# Mutating a minibinder against a NeuD family O-acyltransferase

The target is a Bacteroidales sialic acid O-acetyltransferase, a sugar O-acyltransferase of the NeuD family.

Target sequence: MKEKVVIIGGKGTAVVIAEQIYDAQIRFGKEIEVIGFAFDDPAFLGGINGWPVLCGTKEAYEKFKDDADIKFVFAMYRSDLLKERIQLRDNLNIPKERYLSFIHPTAYVAKSVRMGQANIVLANCSINCNAVLGDFNTMNTNSSIGHDTVIGNNNFIAAHTCIGSGLKIGNGNFTGLNCSLRNLIRIGDYNLIGMASNVVKDVECGKTLVGNPAHELHK

Starting binder sequence: GFEERYRALKELLDRLLALYIELMNRLLDDEDDEEAKRALLAVTRMLIPVDERIEEMDKMAARGEVGNS

This is the structural model for those sequences.
């Protein structure tokens, strides 16, 4: 059965996801096709990278719900509005099973890995043995998760992030590009880990960390 | 004085953090934005010492050392 994909979003990672799904279709023969974007900015009505803008974000489910082959990707990310973006997605009222689960064919996922629904794992990622992921996580290009790491829901892992082994990571965290997370630490919920940060200590919730070694900002 | 310096540092931290977040979101929209990458490094170099200075001043105030120059 061929999955037809509507991407809710239109900028940055949304376009990356669209093009990687296209690559999976064309280069690897996967039964999947991006049919377009749902996006609200009228400047994009001419289309995005050769795909049409099919409708606004709030009308996407109603427009396509009766076509069982249609799956959605929620790709409207912000580094600092983690709870609000989760609520924005939830307010679309799209059933969880209608969100795409996607693993690019170049990604390595060990056979012992368990993961929930609606995870997006992009090209050249690796997920090592006994790792566990919840729902709605995004692993951008060439990121890695070490063995036995447990990750909750709604985390955004930007390109080239190296997550070590044996971590416990909660929900709604955002990493910038090229972060490193040390083995065996605990990371709570809704943390922003800035670009190129090397996190070497446990992180509670709602924190912003920057630098190498990562410095927790007290504001 | 101590209070004026403290308020100035708190305002600077707030502005630097707002800029940091803006740059992070700019890179989220375009990861090849080299101007944003370079600016983010510069802002990071400023954020950490400002935050550390505020922490030092908080500790001084908690110990009753306000007014030392």
């Amino acid at each position: 059965m061929k999955e037809k994909v509507v991407i809710i979003g239109g900028k940055g990672t949304a376009v990356v996801i669209a093009e990687q799904i296209y690559d999976a279709q064309i280069r690897f023969g996967k039964e999947i096709e991006v049919i377009g974007f749902a996006f609200d900015d009228p400047a994009f009505l001419g289309g995005i990278n050769g795909w049409p803008v099919l409708c606004g974000t709030k009308e996407a489910y109603e427009k396509f719900k009766d076509d069982a082959d249609i799956k959605f990707v929620f790709a409207m990310y912000r580094s600092d509005l983690l709870k609000e973006r989760i609520q924005l997605r939830d307010n679309l009222n799209i059933p969880k099973e209608r969100y795409l689960s996607f693993i690019h064919p170049t990604a390595y996922v060990a056979k012992s890995v368990r993961m929930g629904q609606a995870n997006i794992v992009l090209a050249n990622c690796s997920i090592n043995c006994n790792a566990v992921l919840g729902d709605f996580n995004t692993m951008n290009t060439n990121s890695s998760i070490g063995h036995d790491t447990v990750i909750g829901n709604n985390n955004f892992i930007a390109a080239h992030t190296c997550i070590g082994s044996g971590l416990k990571i909660g929900n709604g965290n955002f990493t910038g590009l090229n972060c490193s997370l040390r083995n065996l630490i605990r990371i709570g919920d809704y943390n922003l880990i800035g670009m190129a940060s090397n996190v070497v200590k446990d992180v509670e919730c709602g924190k912003t960390l920057v630098g190498n070694p990562a410095h927790e900002l007290h504001k | 004085g101590f209070e004026e310096r403290y308020r100035a540092l708190k305002e600077l931290l707030d502005r630097l953090l707002a800029l940091y977040i803006e740059l992070m979101n700019r890179l989220l929209d375009d990861e090849d934005d080299e101007e944003a990458k370079r600016a983010l490094l510069a802002v990071t170099r400023m954020l950490i010492p400002v935050d550390e200075r505020i922490e030092e001043m908080d500790k001084m105030a908690a110990r009753g050392e306000v007014g030392n120059s």

All structures and binding effects described here are computed predictions, not measurements.

1. Is binding gained or reduced with M24F+E31R, relative to the starting binder? Prediction: Greatly reduced. Originally, binder Met24 in helix 1 rests against target Phe174 and Gly194, while Glu31 in the binder's loop grazes target Leu177. The variant cannot be placed reliably on the target. A rigid ring may fit poorly where flexible methionine sat, but either mutation could be responsible.

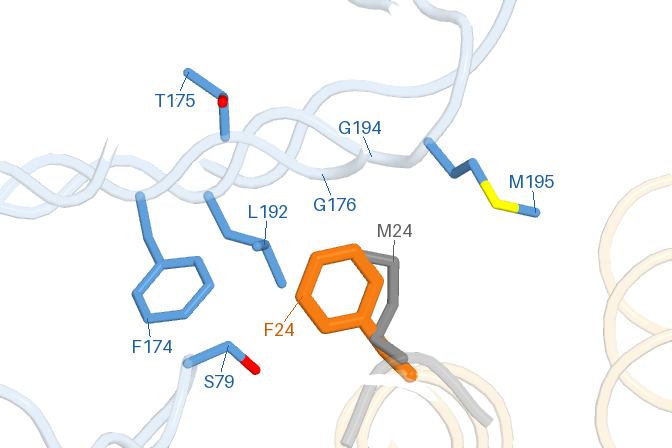
M24F near target Phe174 and Gly194, with the old side chain gray, the new one orange and target residues blue. Here and below, any dashes link polar atoms that lie close in one sampled model; some don't hold up in repeat predictions, and the text doesn't count them.

2. Is Y20L+M24W a favorable change for binding? Prediction: No, highly unfavorable. Binder Tyr20, in helix 1, lies against target Gly194 and Val210 and hydrogen-bonds to the Met195 backbone. Leucine cannot make that side-chain bond, and tryptophan adds bulk a turn away. No dependable complex emerges, so these explanations are tentative.

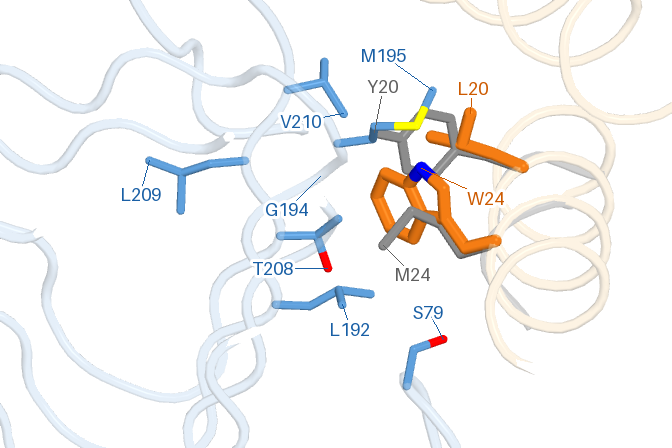
Y20L+M24W beside target Gly194, Met195 and Val210.

3. In which direction, if any, does binding move with M24I+E31I? Prediction: Downward; binding deteriorates. Binder Ile24 keeps methionine's contact with target Phe174 but loses Gly194, perhaps because the branched side chain has less reach. Binder Ile31, like the glutamate it replaces, only skims target Leu177.

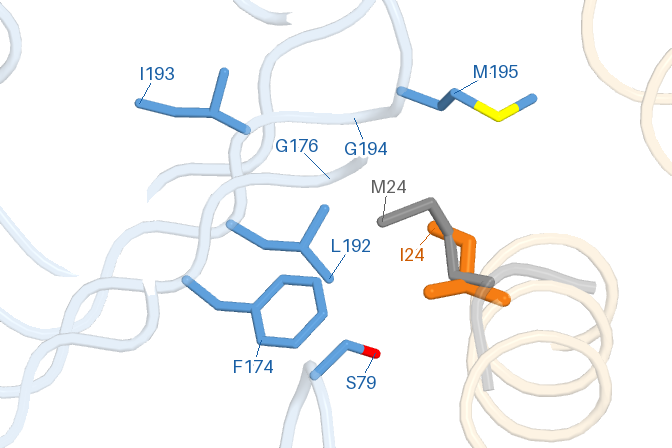
M24I with target Phe174, Leu192 and Gly194.

4. What is the verdict on D14Y: tighter, looser or the same binding? Prediction: About the same. In binder helix 1, tyrosine turns aspartate's glancing contact with target Lys219 into a fuller one. Lying against this flexible, chain-end lysine apparently adds little, and the starting binder remains the working design.

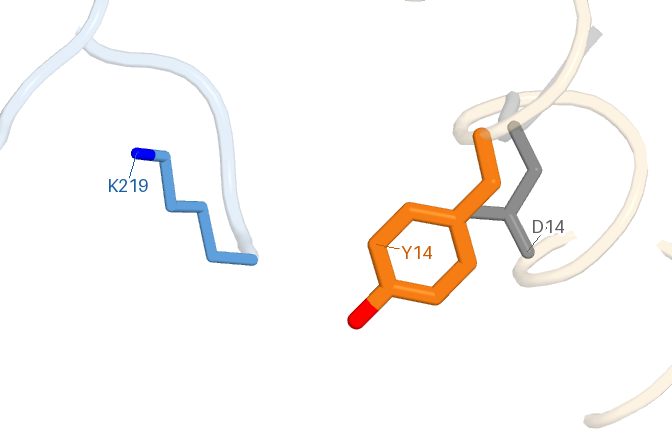
D14Y next to target Lys219.

5. How does L13R+D51Y affect binding strength? Prediction: It decreases sharply. Binder Asp51, in helix 2, hydrogen-bonds to target His215 and His218, including the latter's backbone. Tyrosine still lies along this stretch but trades those bonds for one to the target's Glu216 backbone. Binder Arg13 reaches target His218, whereas leucine had no stable partner. The new contacts seem a poor exchange for the histidine bonds.

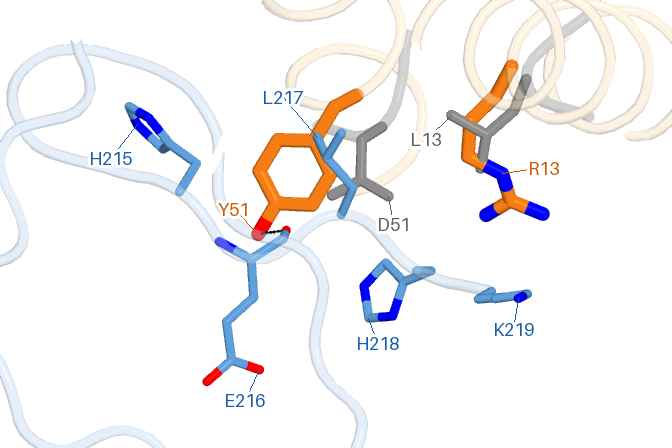
L13R+D51Y along the target segment from His215 to Lys219.

6. Is binding gained or reduced with L28Q? Prediction: Greatly reduced. Binder Leu28, in helix 1, nestles among target Tyr77, Arg78, Phe156 and Phe174. Glutamine keeps the phenylalanine contacts and hydrogen-bonds to target Thr13, but loses Tyr77 and Arg78. This largely aromatic pocket appears to prefer a hydrophobic side chain to a polar amide, which is costly to strip of water.

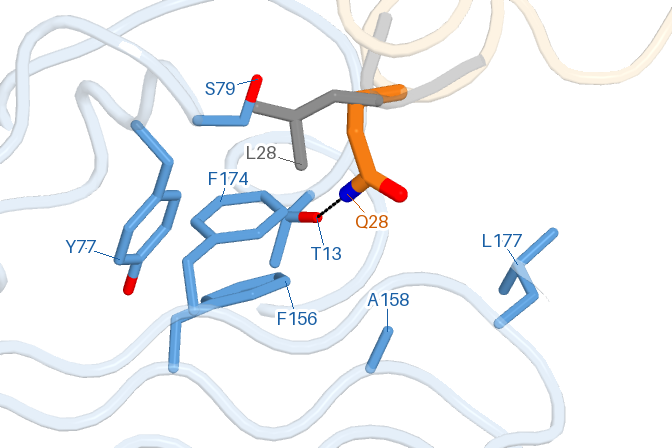
L28Q among target Thr13, Tyr77, Phe156 and Phe174.

7. Would M24K+I48T be favorable for binding? Prediction: No, highly unfavorable. The binder adopts a different pose. Its residue 24 leaves target Phe174 and Gly194 for a salt bridge with Asp148 and contact with Val150. Its residue 48, in helix 2, leaves target Val210 and His215 to hydrogen-bond with Arg114. Attractive pairings elsewhere apparently do not replace the original fit.

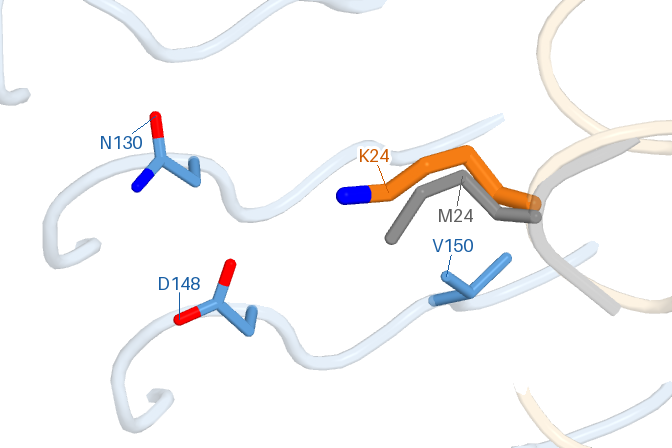
M24K near target Asp148 and Val150, with the earlier binder overlaid on the variant.

8. Which way, if at all, does M24I+D29S shift binding? Prediction: Steeply downward. Binder Ile24 again loses target Gly194, this time touching Leu192 as well as Phe174. Binder Asp29, in helix 1, only brushes target Lys11 and Gly12, while serine there makes a backbone-to-backbone hydrogen bond with Gly12. Both variants carrying M24I fare poorly, though the contacts do not explain why this one falls further.

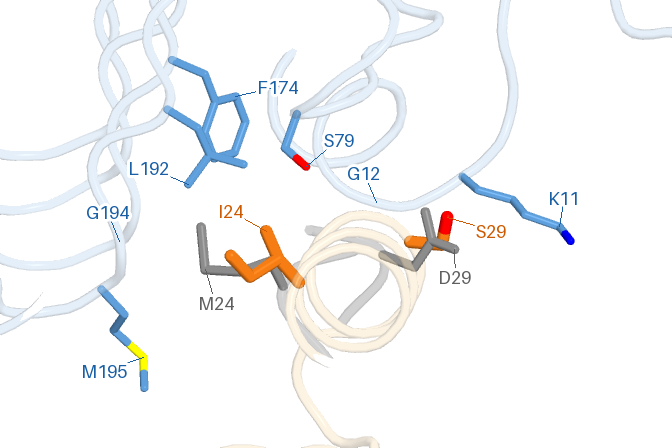
M24I+D29S with target Lys11, Gly12, Phe174 and Leu192.

9. Is binding tighter, looser or the same with R7Q+M24E? Prediction: Tighter. Binder residue 7, in helix 1, has no lasting target contact before or after. Binder Glu24 exchanges methionine's contacts with target Phe174 and Gly194 for a hydrogen bond to the Met195 backbone, and binder Leu28 now also meets target Ser79. A carboxylate is well suited to a backbone NH, which plausibly explains the gain, although neither mutation is tested alone. This variant becomes the working design.

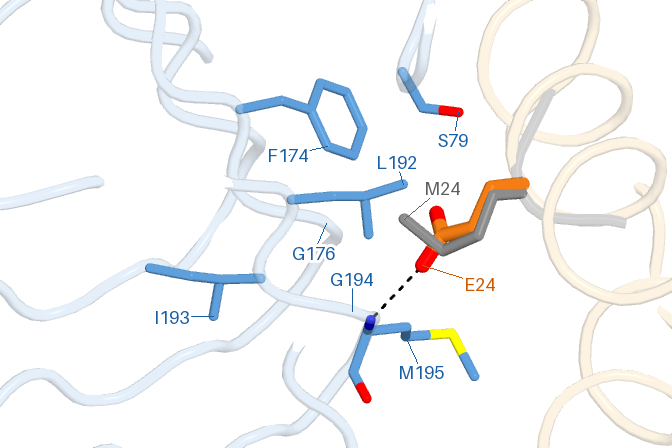
M24E near target Phe174, Gly194 and Met195.

10. What does T44Y+E52N do to binding strength? Prediction: It decreases greatly. In binder helix 2, Tyr44 retains threonine's contact with target Val210 and bonds to the Gly211 backbone, while Asn52 scarcely reaches target His215, glutamate's former partner. Binder helix 1 gains contacts with target Leu217 and His218. However, binder Glu24 loses its backbone bond, and binder Tyr20 and Leu28 lose target Val210 and Ser79, respectively. The larger ring may be shifting the whole binder.

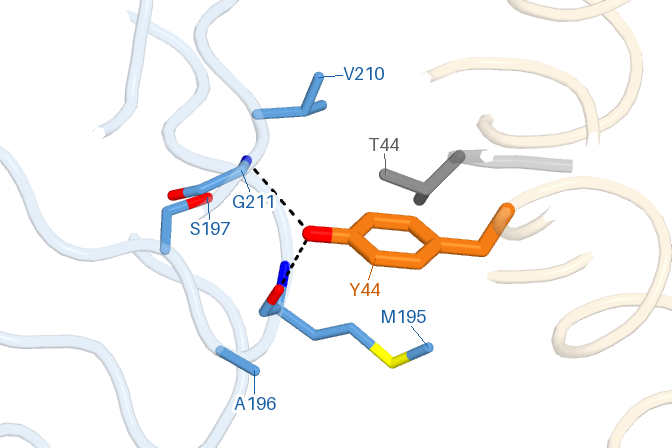
T44Y beside target Met195, Val210 and Gly211.

11. Is binding gained or reduced with E3A? Prediction: Neither; it is essentially unchanged. Binder residue 3, early in helix 1, makes no persistent target contact as glutamate or alanine, which probably explains the indifference. The mutation is not kept.

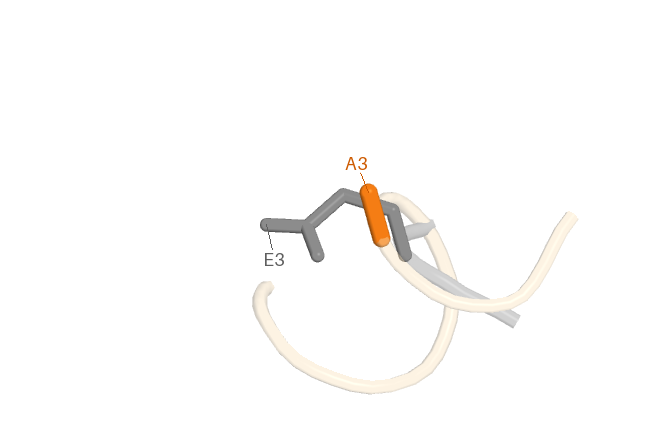
E3A, with no target residue near enough to draw.

12. Does N25K+I48V favor binding? Prediction: No, it is highly unfavorable. Binder Asn25, in helix 1, rests against target Arg78 and hydrogen-bonds to Ser79 and Asp80. Lysine gives up this network and brings a positive charge close to Arg78, probably causing repulsion. Meanwhile, the smaller binder Val48 keeps target His215 but loses Val210, and binder Leu28 loses target Ser79. Both mutations may contribute.

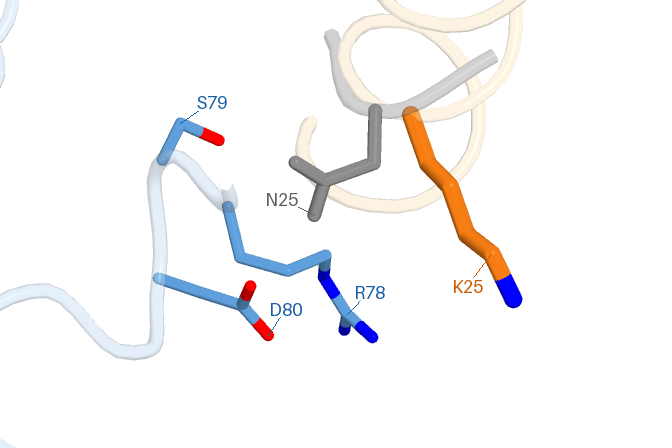
N25K facing target Arg78, Ser79 and Asp80.

13. In which direction, if any, does L40N move binding? Prediction: Upward; binding improves. Binder residue 40, in helix 2, touches target Met195 as either leucine or asparagine. Elsewhere, binder Glu24 gains contact with target Gly194, while binder Asp29 loses a backbone bond to target Gly12. The polar side chain may let the binder settle differently, but the contacts offer no clear explanation. L40N joins the working design.

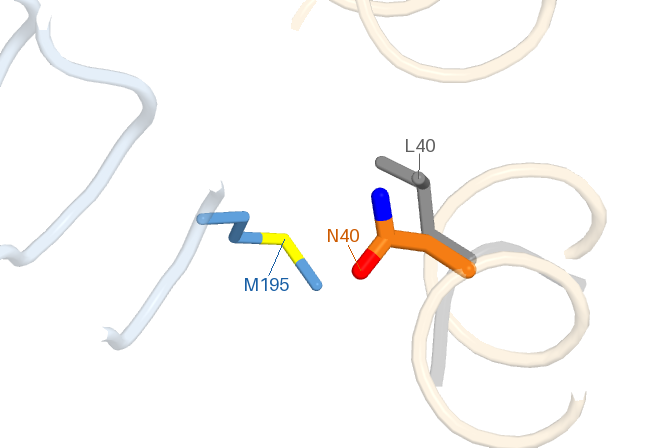
L40N alongside target Met195.

14. What is the verdict on I21L+E24P: tighter, looser or the same? Prediction: Much looser. In the working design, Ile21 of helix 1 meets target Asp80, and binder Glu24 sits against target Gly194 and Met195. The variant finds no convincing placement. Proline removes the hydrogen-bonding carboxylate and tends to disrupt helices, making it the likelier culprit, though I21L is not cleared.

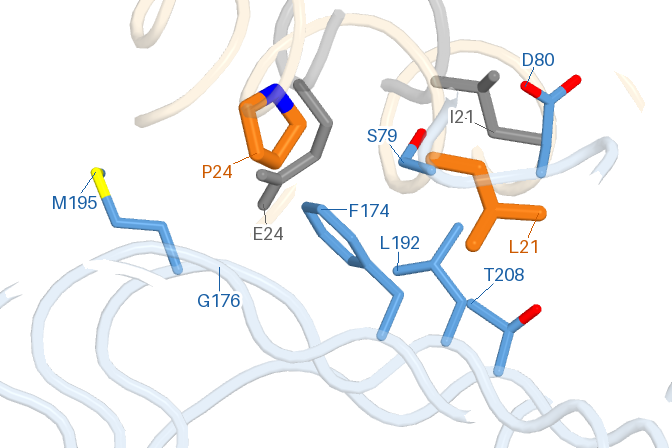
I21L+E24P overlaid on the earlier design's pose, near target Asp80, Phe174 and Met195.

15. What is the impact of I54T on binding strength? Prediction: It is essentially unaffected. Binder Ile54, in helix 2, has only a marginal contact with target His218. Threonine drops it, while binder Leu47 picks up target Val210. Position 54 looks peripheral, and the working design keeps isoleucine.

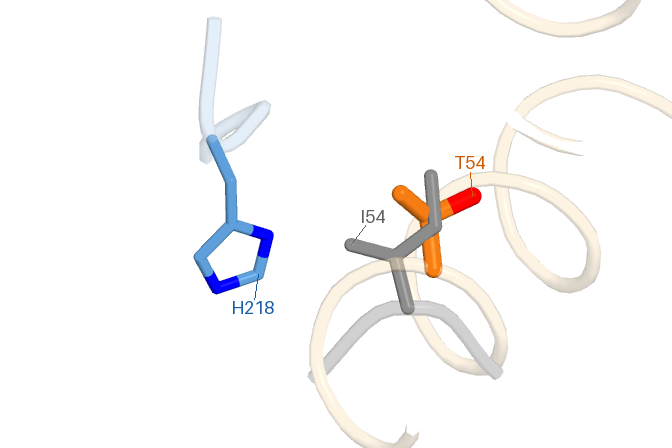
I54T near target His218.

16. Is binding gained or reduced with E24K+I54Y? Prediction: Greatly reduced. The modelled complex is too uncertain to assign new contacts. Lysine cannot accept a hydrogen bond from the target's Met195 backbone as binder Glu24 can, which may explain the loss. Added bulk at binder position 54, near target His218, could also matter.

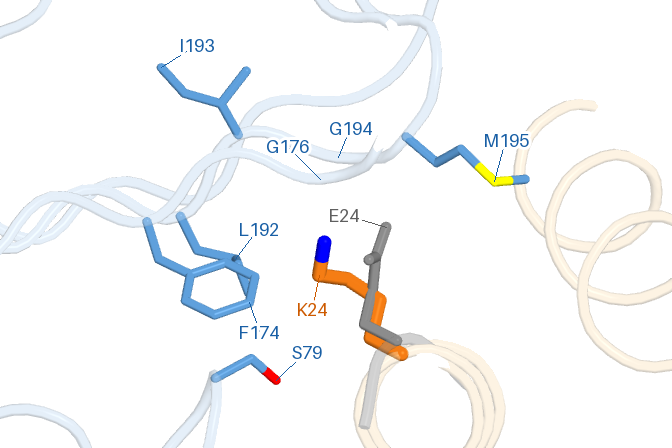
E24K with target Phe174, Gly194 and Met195.

17. Is L13F+Y20F a favorable change for binding? Prediction: Yes, favorable. Binder Leu13, in helix 1, by now touches target Lys219, and phenylalanine extends to Leu217 too. Binder Phe20 gives up tyrosine's hydrogen bond to target Met195, but keeps Gly194 and Val210 and adds Leu192. Broader hydrophobic contact may outweigh the lost bond, though the gain cannot be assigned to either ring. Both mutations enter the working design.

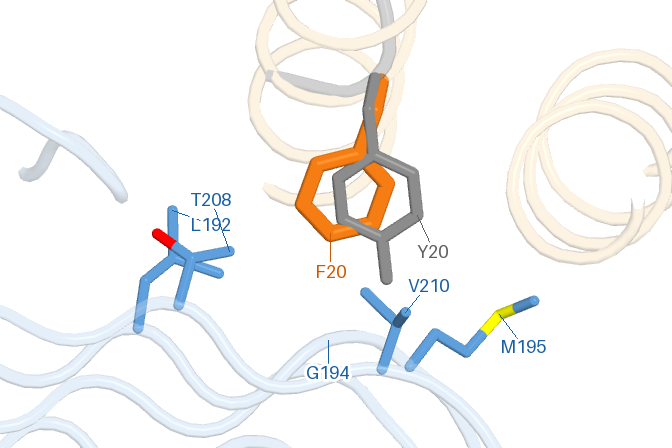
Y20F among target Leu192, Gly194, Met195 and Val210.

18. Which way, if at all, does binding move with D51Y alone? Prediction: Downward; binding deteriorates. Binder Tyr51 lies against target Glu216, Leu217 and His218 but lacks aspartate's hydrogen bonds to His215 and His218. Binder Glu52 switches from touching target His215 to hydrogen-bonding with it, and binder Phe13 loses target Lys219. As variant 5 suggests, the histidines seem better served by a compact carboxylate. Asp51 stays.

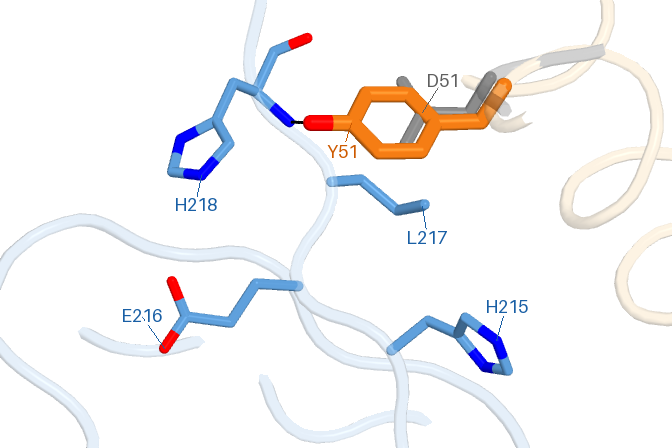
D51Y beside target His215, Glu216, Leu217 and His218.

The best design overall is variant 17, which carries R7Q+L13F+Y20F+M24E+L40N. It is predicted to bind far better than the starting binder, and its interface is modelled with confidence.

Final binder sequence: GFEERYQALKELFDRLLALFIELENRLLDDEDDEEAKRANLAVTRMLIPVDERIEEMDKMAARGEVGNS

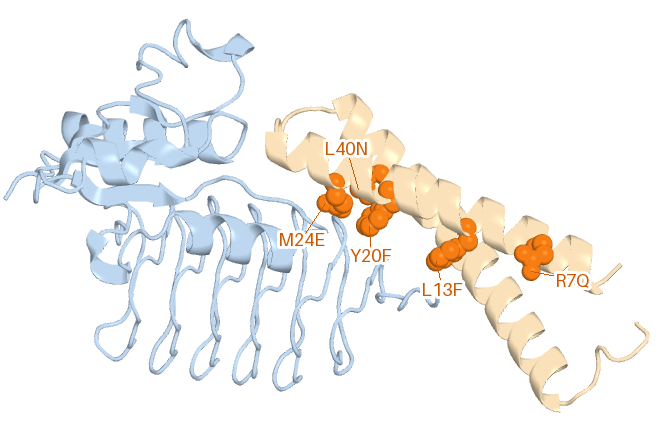
The whole final complex, with the target pale blue, the binder pale orange and side chains that differ from the start as orange spheres.

What does this target want from a binder? On binder helix 1, the predictions favor hydrophobic Leu28 in the pocket of target Tyr77, Phe156 and Phe174, and a neutral amide, Asn25, bonding to target Ser79 and Asp80. They also favor glutamate at binder position 24, reaching the target's Met195 backbone, and phenylalanines at 13 and 20, against target Leu217 and Leu192 respectively. Except for Leu28, these preferences are inferred from paired mutations.

On binder helix 2, the predictions favor Asp51 for bonding to target His215 and His218, and asparagine over leucine at position 40. Thr44 and Ile48 of the binder, which cover target Val210, appear worth keeping, as does Glu52 beside target His215. The single mutations at binder positions 3, 14 and 54 make little difference.

The predictions argue against glutamine at binder position 28 and tyrosine at 51. With less certainty, they discourage aromatic residues, isoleucine, lysine or proline at 24, a positive charge at 25, and a bulky ring at 44. Several poorer variants gain a hydrogen bond, so weigh each new contact against those it displaces.